# Shaping a minibinder against an LprI-like protein

The target is a gammaproteobacterial protein containing a lysozyme inhibitor LprI-like N-terminal domain.

Target sequence: MTPCGDEEPELVNNMKMKYGAVLLSSLLTTSVLATSGEIDCAKAATNYEVNHCASIELEQAQEELQRYLKTSLDLNQDDRELSQAILNAQQSWEQYYEAHCQAILTKWREGTIRTTMVLTCKTQLTKLRTHELWASFLTYVDNTSPELPEPQM

Starting minibinder sequence: VKEDKLDELDDVLTRATERYLEDHGKVVDVKGASDEELSIIYKSVLSKDNNDGRQFLIIVLKRYLEDNGLSIDDVKNSKNSRLSIFMRALQ

Computed backbone of the complex, before any changes:
């Protein structure tokens, strides 16, 4: 068996995969961008539609978390010890969040709904974290109005 | 108006079920199924031994209900017999 024969198919396969990926990405990107904007998430029914909508929900939950985190930090920017403690807690939460939802992926690894379950896991933990930040740093015990509204769970 | 939304839910569950089965190599006309055929289809897809399909259809159902302000009781009380068949198979 010649090394050139085995290496040549592998090398050609890698080059064709690069060209194929570019062509496939261009075709997929053009088709998806041209036609994908009309999913009605209330009526999502296929695995693709459900995951598309779940991804949007996660992105929205992540944006909301960042807004509440930023506000928590901004209000306390002059208290460096507290601001650093908030950041450290957030970093620890992120490690937990990734590990827990990885366990969910592992539980569902053989199922067609595994992506849906991971996205739902991430969205729920993100909303819970946003509420924790709100309750801990953006409310007052003296009935002063909160700095931001209570986030939706 | 509520019964119009419940008929739409039936269409959504029908499409979800057909696509789920298609993704698993089965072409089934769920929309054209008789009540007896539909009962067999839903009992299979929603079987406790098919947790993947069962949870998928629960996700589809819950999203529709939440986005349209409907409850599971609305589905149980629907005049649409196909939804009654779905709910019976879900138990």
């Amino acid at each position: 068996m010649t090394p050139c024969g085995d290496e040549e198919p592998e090398l050609v396969n890698n080059m064709k995969m690069k060209y194929g990926a570019v062509l496939l990405s261009s075709l997929l990107t053009t088709s998806v961008l041209a036609t994908s904007g009309e999913i009605d998430c209330a009526k999502a029914a296929t695995n693709y539609e459900v995951n598309h909508c779940a991804s949007i929900e996660l992105e929205q939950a992540q944006e909301e978390l960042q807004r509440y985190l930023k506000t928590s930090l901004d209000l306390n920017q002059d208290d460096r010890e507290l601001s650093q403690a908030i950041l450290n807690a957030q970093q620890s939460w992120e490690q937990y969040y990734e590990a827990h939802c990885q366990a969910i992926l592992t539980k569902w690894r053989e199922g067609t709904i595994r992506t849906t379950m991971v996205l739902t896991c991430k969205t729920q933990l993100t909303k819970l974290r946003t509420h924790e930040l709100w309750a801990s740093f953006l409310t007052y015990v003296d009935n002063t109005s909160p700095e931001l509204p209570e986030p939706q769970m | 108006v509520k019964e119009d939304k419940l008929d739409e839910l039936d269409d959504v569950l029908t499409r979800a079920t057909e696509r789920y089965l298609e993704d698993h190599g089965k072409v089934v006309d769920v929309k054209g199924a008789s009540d007896e055929e539909l009962s067999i289809i839903y009992k299979s897809v929603l079987s406790k031994d098919n947790n993947d399909g069962r949870q998928f259809l629960i996700i589809v159902l819950k999203r529709y209900l939440e986005d349209n302000g409907l409850s599971i009781d609305d589905v149980k009380n629907s005049k649409n017999s196909r939804l009654s068949i779905f709910m019976r198979a879900l138990q």

The site includes a target loop from Cys41 to Thr46, helical residues from Asn47 to Glu57, and a patch from Trp108 to Met117, where a short loop leads into a helix. The binder meets it with helices 1 and 3.

All structures and outcomes here are computed, with each replacement's effect inferred from a predicted interface rather than measured. Each step alters the running best, initially the starting design, and is compared with it.

## The middle of helix 3

What happens on changing binder isoleucine 59 to phenylalanine? The predicted effect is strongly negative. Ile59 rests against target Thr116, whereas the variant cannot be placed reliably on the target. The aromatic ring may be too bulky for this space, and isoleucine stays.

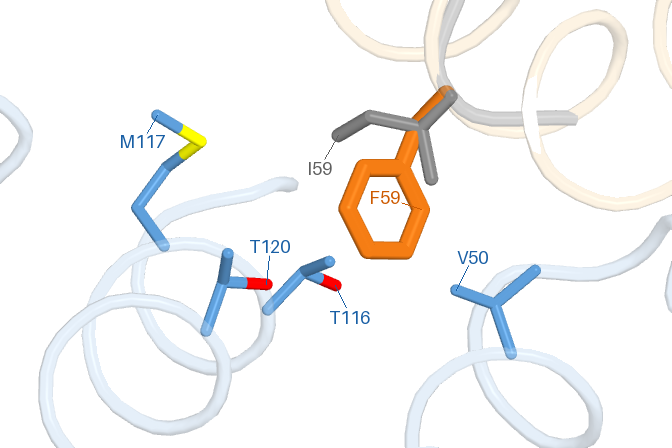
Isoleucine 59 to phenylalanine, overlaid on the earlier pose, with the old side chain gray, the new one orange, and target Val50, Thr116, Met117 and Thr120 blue. Only one of the repeated predictions is pictured each time, with dashes for its possible hydrogen bonds; the text follows the consensus of the predictions, so the two can differ.

How does changing binder valine 60 to serine fare? It is expected to hurt badly. Val60 makes a nonpolar contact with target Ala45, and with serine no dependable arrangement emerges. A smaller, polar side chain probably covers the alanine's methyl group poorly.

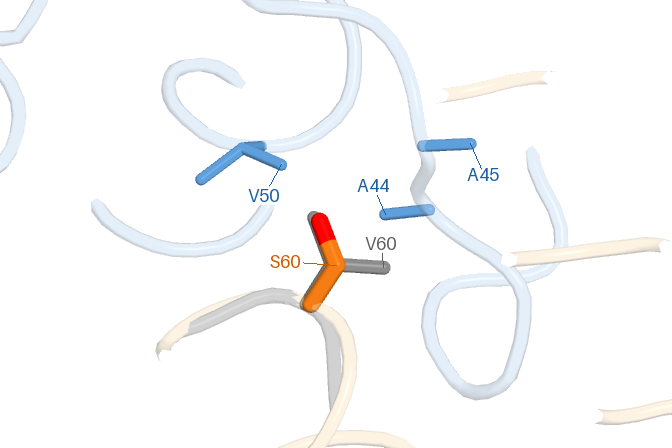
Valine 60 to serine, overlaid on the earlier pose, beside target Ala44, Ala45 and Val50.

What about binder phenylalanine 56 to histidine? This replacement is expected to help greatly and joins the running best. Phe56 lies against target Ala45, Thr46, Asn47, Val50 and Ile113. His56 still touches Asn47 and Ile113 and forms a hydrogen bond to the Ala45 backbone, while binder Ile59 gains contact with target Ile113. The smaller ring plausibly suits this spot because its nitrogen can satisfy a backbone polar group, which phenylalanine cannot do.

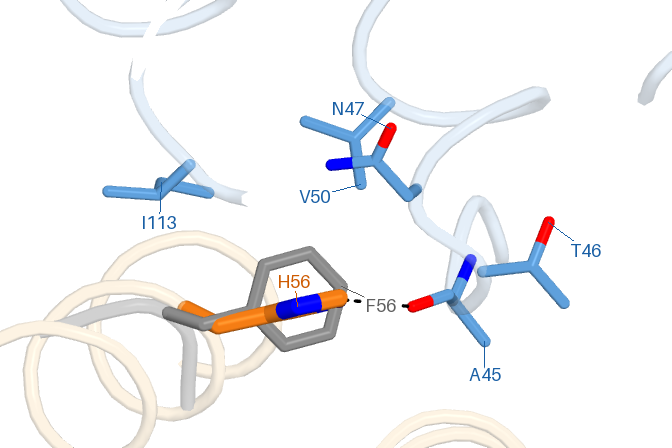
Phenylalanine 56 to histidine among target Ala45, Thr46, Asn47, Val50 and Ile113.

## The ends of helix 3

What comes of lengthening binder aspartate 52 to glutamate? The predicted effect is sharply negative. Asp52 hydrogen-bonds to the side chain of target Thr112 and to the backbone of Thr112 and Ile113. Glu52 keeps the Thr112 bonds but merely touches Ile113, and binder Ile59 loses its own Ile113 contact. The extra methylene likely carries the carboxylate past its best position.

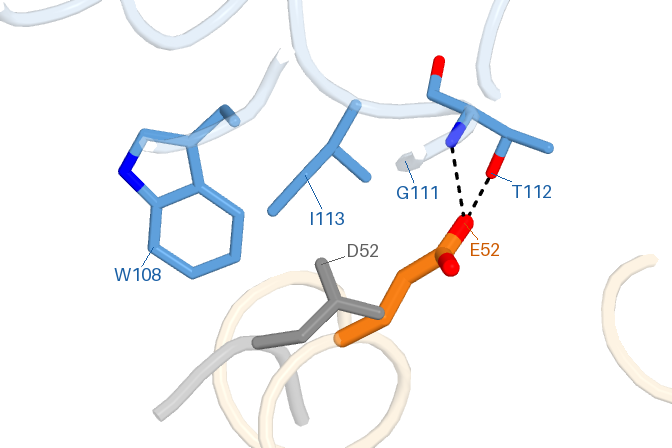
Aspartate 52 to glutamate beside target Trp108, Gly111, Thr112 and Ile113.

How does the design respond to changing binder asparagine 51 to proline? The predicted effect is positive, and proline is carried forward. Both residues lean on target Trp108, so the contacts alone do not explain the gain. Proline often fits near the start of a helix and against aromatic rings, and either tendency could contribute.

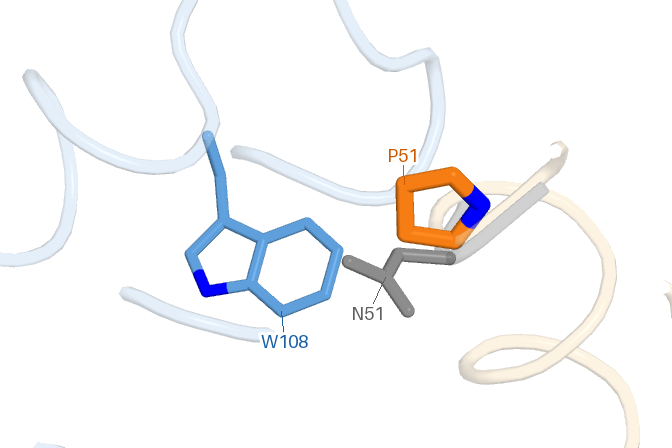
Asparagine 51 to proline next to target Trp108.

Toward the helix's other end, what follows from changing binder aspartate 67 to glycine? It is expected to help, so the running best now holds Pro51, His56 and Gly67. Asp67 presses on target Ala42, which glycine only grazes, and a backbone-to-backbone hydrogen bond appears between binder Tyr64 and Ala42. Removing the side chain may let the target loop settle closer.

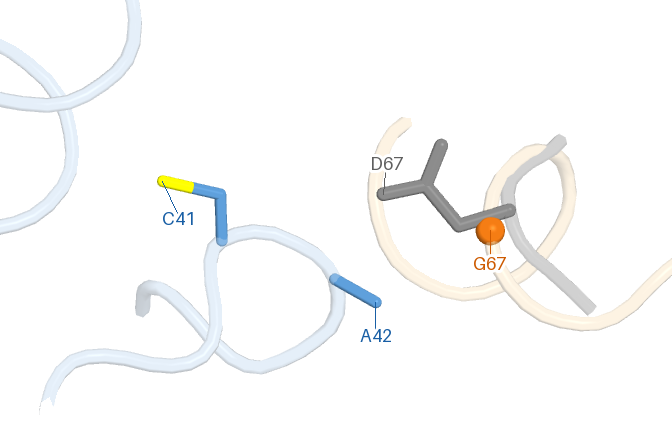
Aspartate 67 to glycine near target Cys41 and Ala42.

What does changing binder aspartate 52 to asparagine do? This step is expected to hurt. Asn52 retains the contact with target Gly111 and the hydrogen bonds to Thr112 and Ile113, and also rests on Ile113. With the bonding preserved, charge is the likelier explanation: a carboxylate suits the backbone amides at the start of a target helix better than a neutral group does.

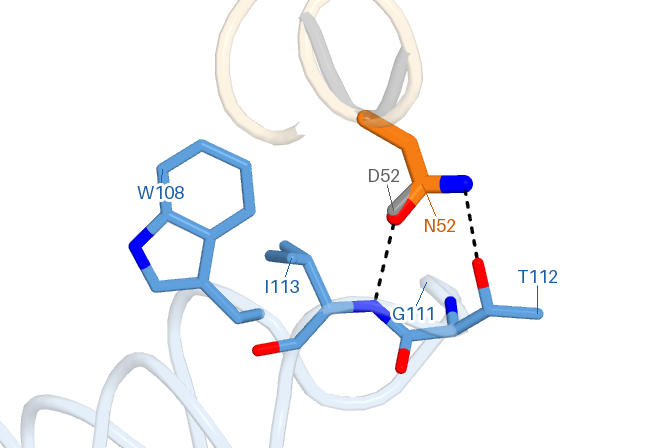
Aspartate 52 to asparagine, with the old binder overlaid on the new pose, beside target Trp108, Gly111, Thr112 and Ile113.

## Around the target's Cys41 to Thr46 loop

On helix 1, how does changing binder valine 12 to tryptophan turn out? The predicted effect is negative. Either side chain contacts target Lys43, but with tryptophan, binder Arg15 loses its hydrogen bond to the Lys43 backbone and binder Ile59 reaches target Val50. These shifts suggest that the large ring alters how the binder sits, without singling out one contact as the cause.

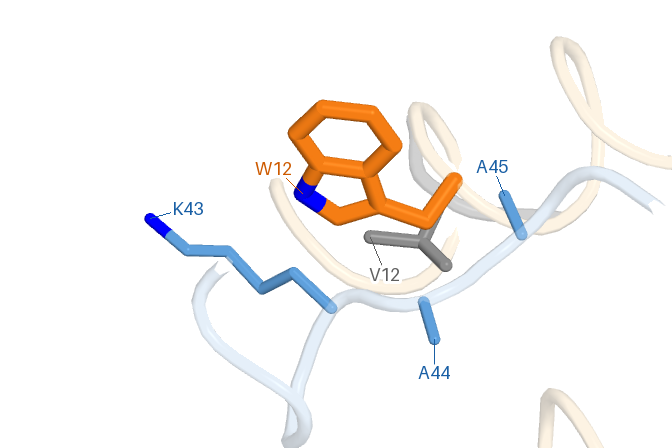
Valine 12 to tryptophan beside target Lys43, Ala44 and Ala45.

Back on helix 3, what results from changing binder asparagine 68 to proline? The replacement is expected to hurt. Asn68 just brushes target Ala42, Pro68 has no consistent target contact, and the backbone bond from binder Tyr64 to Ala42 disappears. Proline lacks the amide hydrogen needed this far along a helix, so it may distort the local backbone.

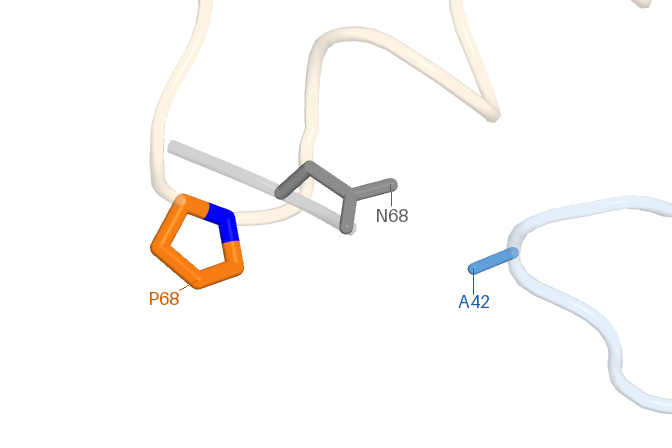
Asparagine 68 to proline near target Ala42.

What is the effect of changing binder valine 60 to isoleucine? It is expected to hurt considerably. Ile60 still meets target Ala45, and binder Asp52 gains packing against target Thr112, but binder Tyr64 loses its bond to target Ala42. Together with the serine result, this suggests a snug nonpolar space that valine fills and an extra carbon crowds.

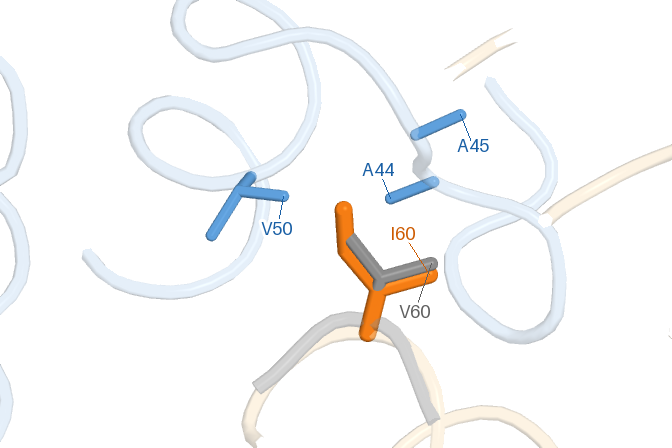
Valine 60 to isoleucine beside target Ala44, Ala45 and Val50.

How about binder arginine 15 to tryptophan, on helix 1? The predicted effect is about neutral, and arginine stays. Arg15 forms a salt bridge with target Glu49 and a hydrogen bond to the target Lys43 backbone, while Trp15 instead lies against target Thr46. Either the new packing compensates, or those polar contacts contribute little.

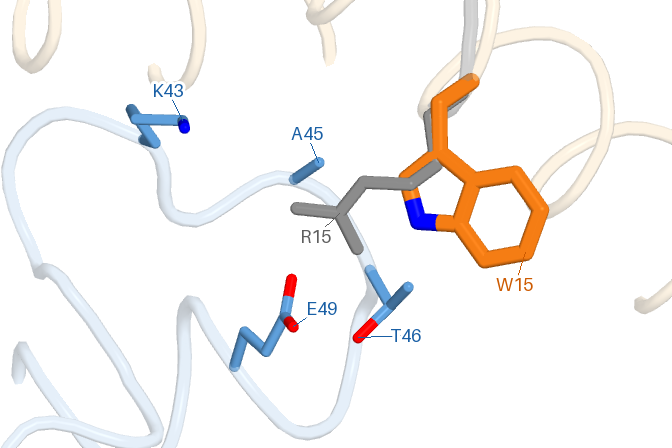
Arginine 15 to tryptophan among target Lys43, Ala45, Thr46 and Glu49.

## Where the target's loop and helix meet

Does changing binder arginine 63 to leucine, on helix 3, matter? It is expected to make little difference, leaving the running best as it is. The salt bridge with target Glu57 gives way to glancing contacts with target Cys41, Ala42, Ala44 and Val50. Binder Tyr64 also loses its bond to Ala42, so neither that bond nor the salt bridge appears indispensable.

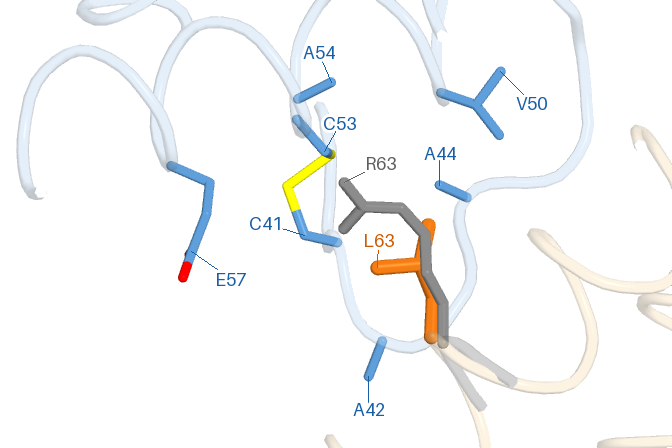
Arginine 63 to leucine among target Cys41, Ala42, Ala44, Val50 and Glu57.

What happens on changing binder histidine 56 to methionine? Here the predicted effect is negative. Met56 touches target Thr46 and Ile113, and binder Asp52 adds packing on target Thr112, but histidine's contact with target Asn47 and its bond to the Ala45 backbone are gone. Like phenylalanine, methionine offers mainly nonpolar surface, supporting the inference that this position rewards a hydrogen bond.

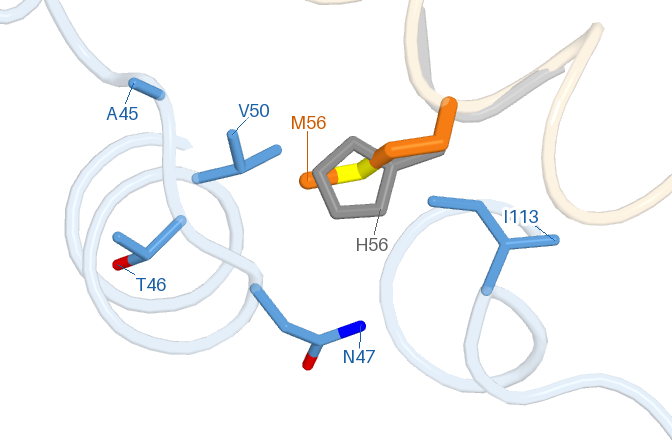
Histidine 56 to methionine among target Ala45, Thr46, Asn47, Val50 and Ile113.

## The face of helix 1

How does changing binder valine 12 to glutamate fare? It is expected to hurt severely. Val12 sits against target Lys43, and although an acid could in principle pair with lysine, the variant has no trustworthy placement. Valine probably covers the nonpolar part of Lys43, where a charge would be costly to bury.

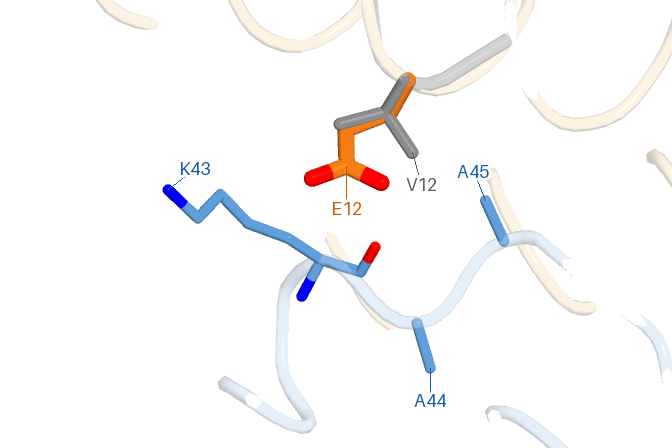
Valine 12 to glutamate, overlaid on the earlier pose, beside target Lys43, Ala44 and Ala45.

And binder valine 12 to aspartate? The predicted effect is again strongly negative. The complex becomes too uncertain to say what replaces valine's contact with target Lys43. The shorter acid presumably brings the same burial problem, and aspartate is also a poor helix former.

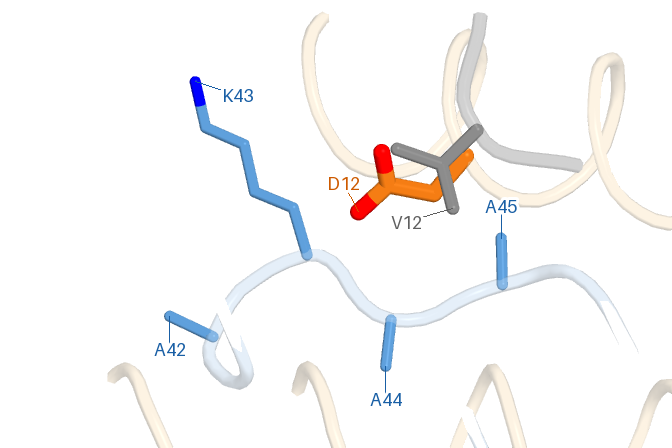
Valine 12 to aspartate beside target Ala42, Lys43, Ala44 and Ala45.

What follows from changing binder arginine 15 to lysine? No appreciable change is expected, and arginine remains. Lys15 keeps the salt bridge with target Glu49 and touches target Ala45, but lacks the bond to the target Lys43 backbone. Since tryptophan also fares similarly, the position seems tolerant.

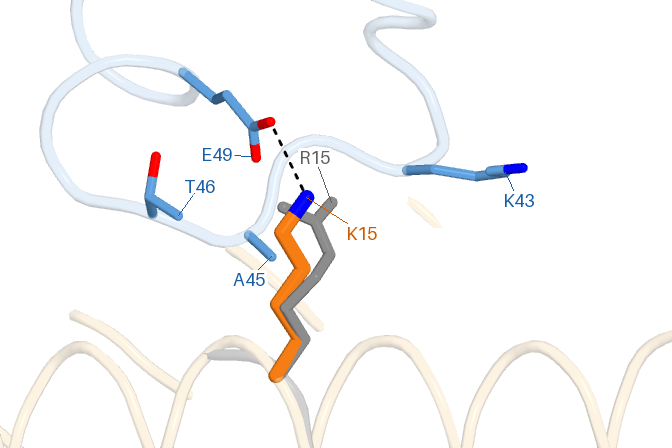
Arginine 15 to lysine among target Lys43, Ala45, Thr46 and Glu49.

What does changing binder alanine 16 to leucine do? A large negative effect is predicted. Ala16 sits directly against target Ala45, and the leucine variant finds no convincing fit. There may be room here for little more than a methyl group.

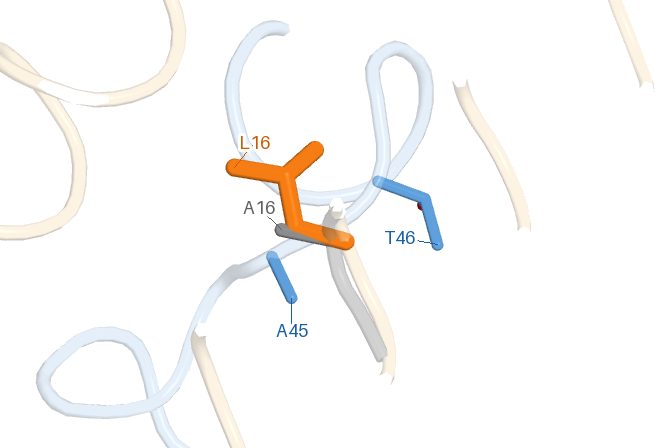
Alanine 16 to leucine, overlaid on the earlier pose, beside target Ala45 and Thr46.

## The interface as a whole

The best design of the series combines asparagine 51 to proline, phenylalanine 56 to histidine and aspartate 67 to glycine. It ranks far above the start, and its interface is predicted with confidence.

Its sequence: VKEDKLDELDDVLTRATERYLEDHGKVVDVKGASDEELSIIYKSVLSKDNPDGRQHLIIVLKRYLEGNGLSIDDVKNSKNSRLSIFMRALQ

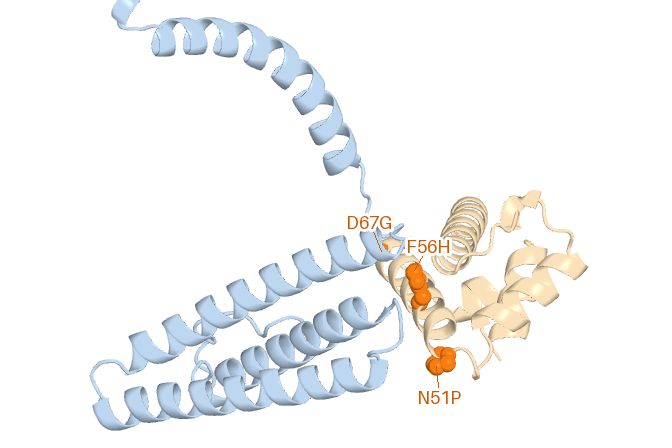
The whole complex, with the target pale blue, the binder pale orange, and binder Pro51, His56 and Gly67 marked by orange spheres.

The predictions favor precisely placed polar groups on binder helix 3, facing the target's backbone. Histidine at position 56 reaches target Ala45 and outranks both nonpolar alternatives. Aspartate at 52 engages target Thr112 and Ile113, where both its short reach and its charge appear to matter.

Around these, they favor closely sized nonpolar side chains on the binder: Val12 against target Lys43, Ala16 and Val60 against target Ala45, and Ile59 against target Ile113 and Thr116. At the edges, they prefer binder Pro51 beside target Trp108 and binder Gly67 beside target Ala42. Binder positions 15 and 63 look more forgiving, since either can give up its salt bridge with little predicted change.

On the binder, the predictions argue against added bulk at 12, 16, 59 or 60, an acid at 12, serine at 60, and proline at 68.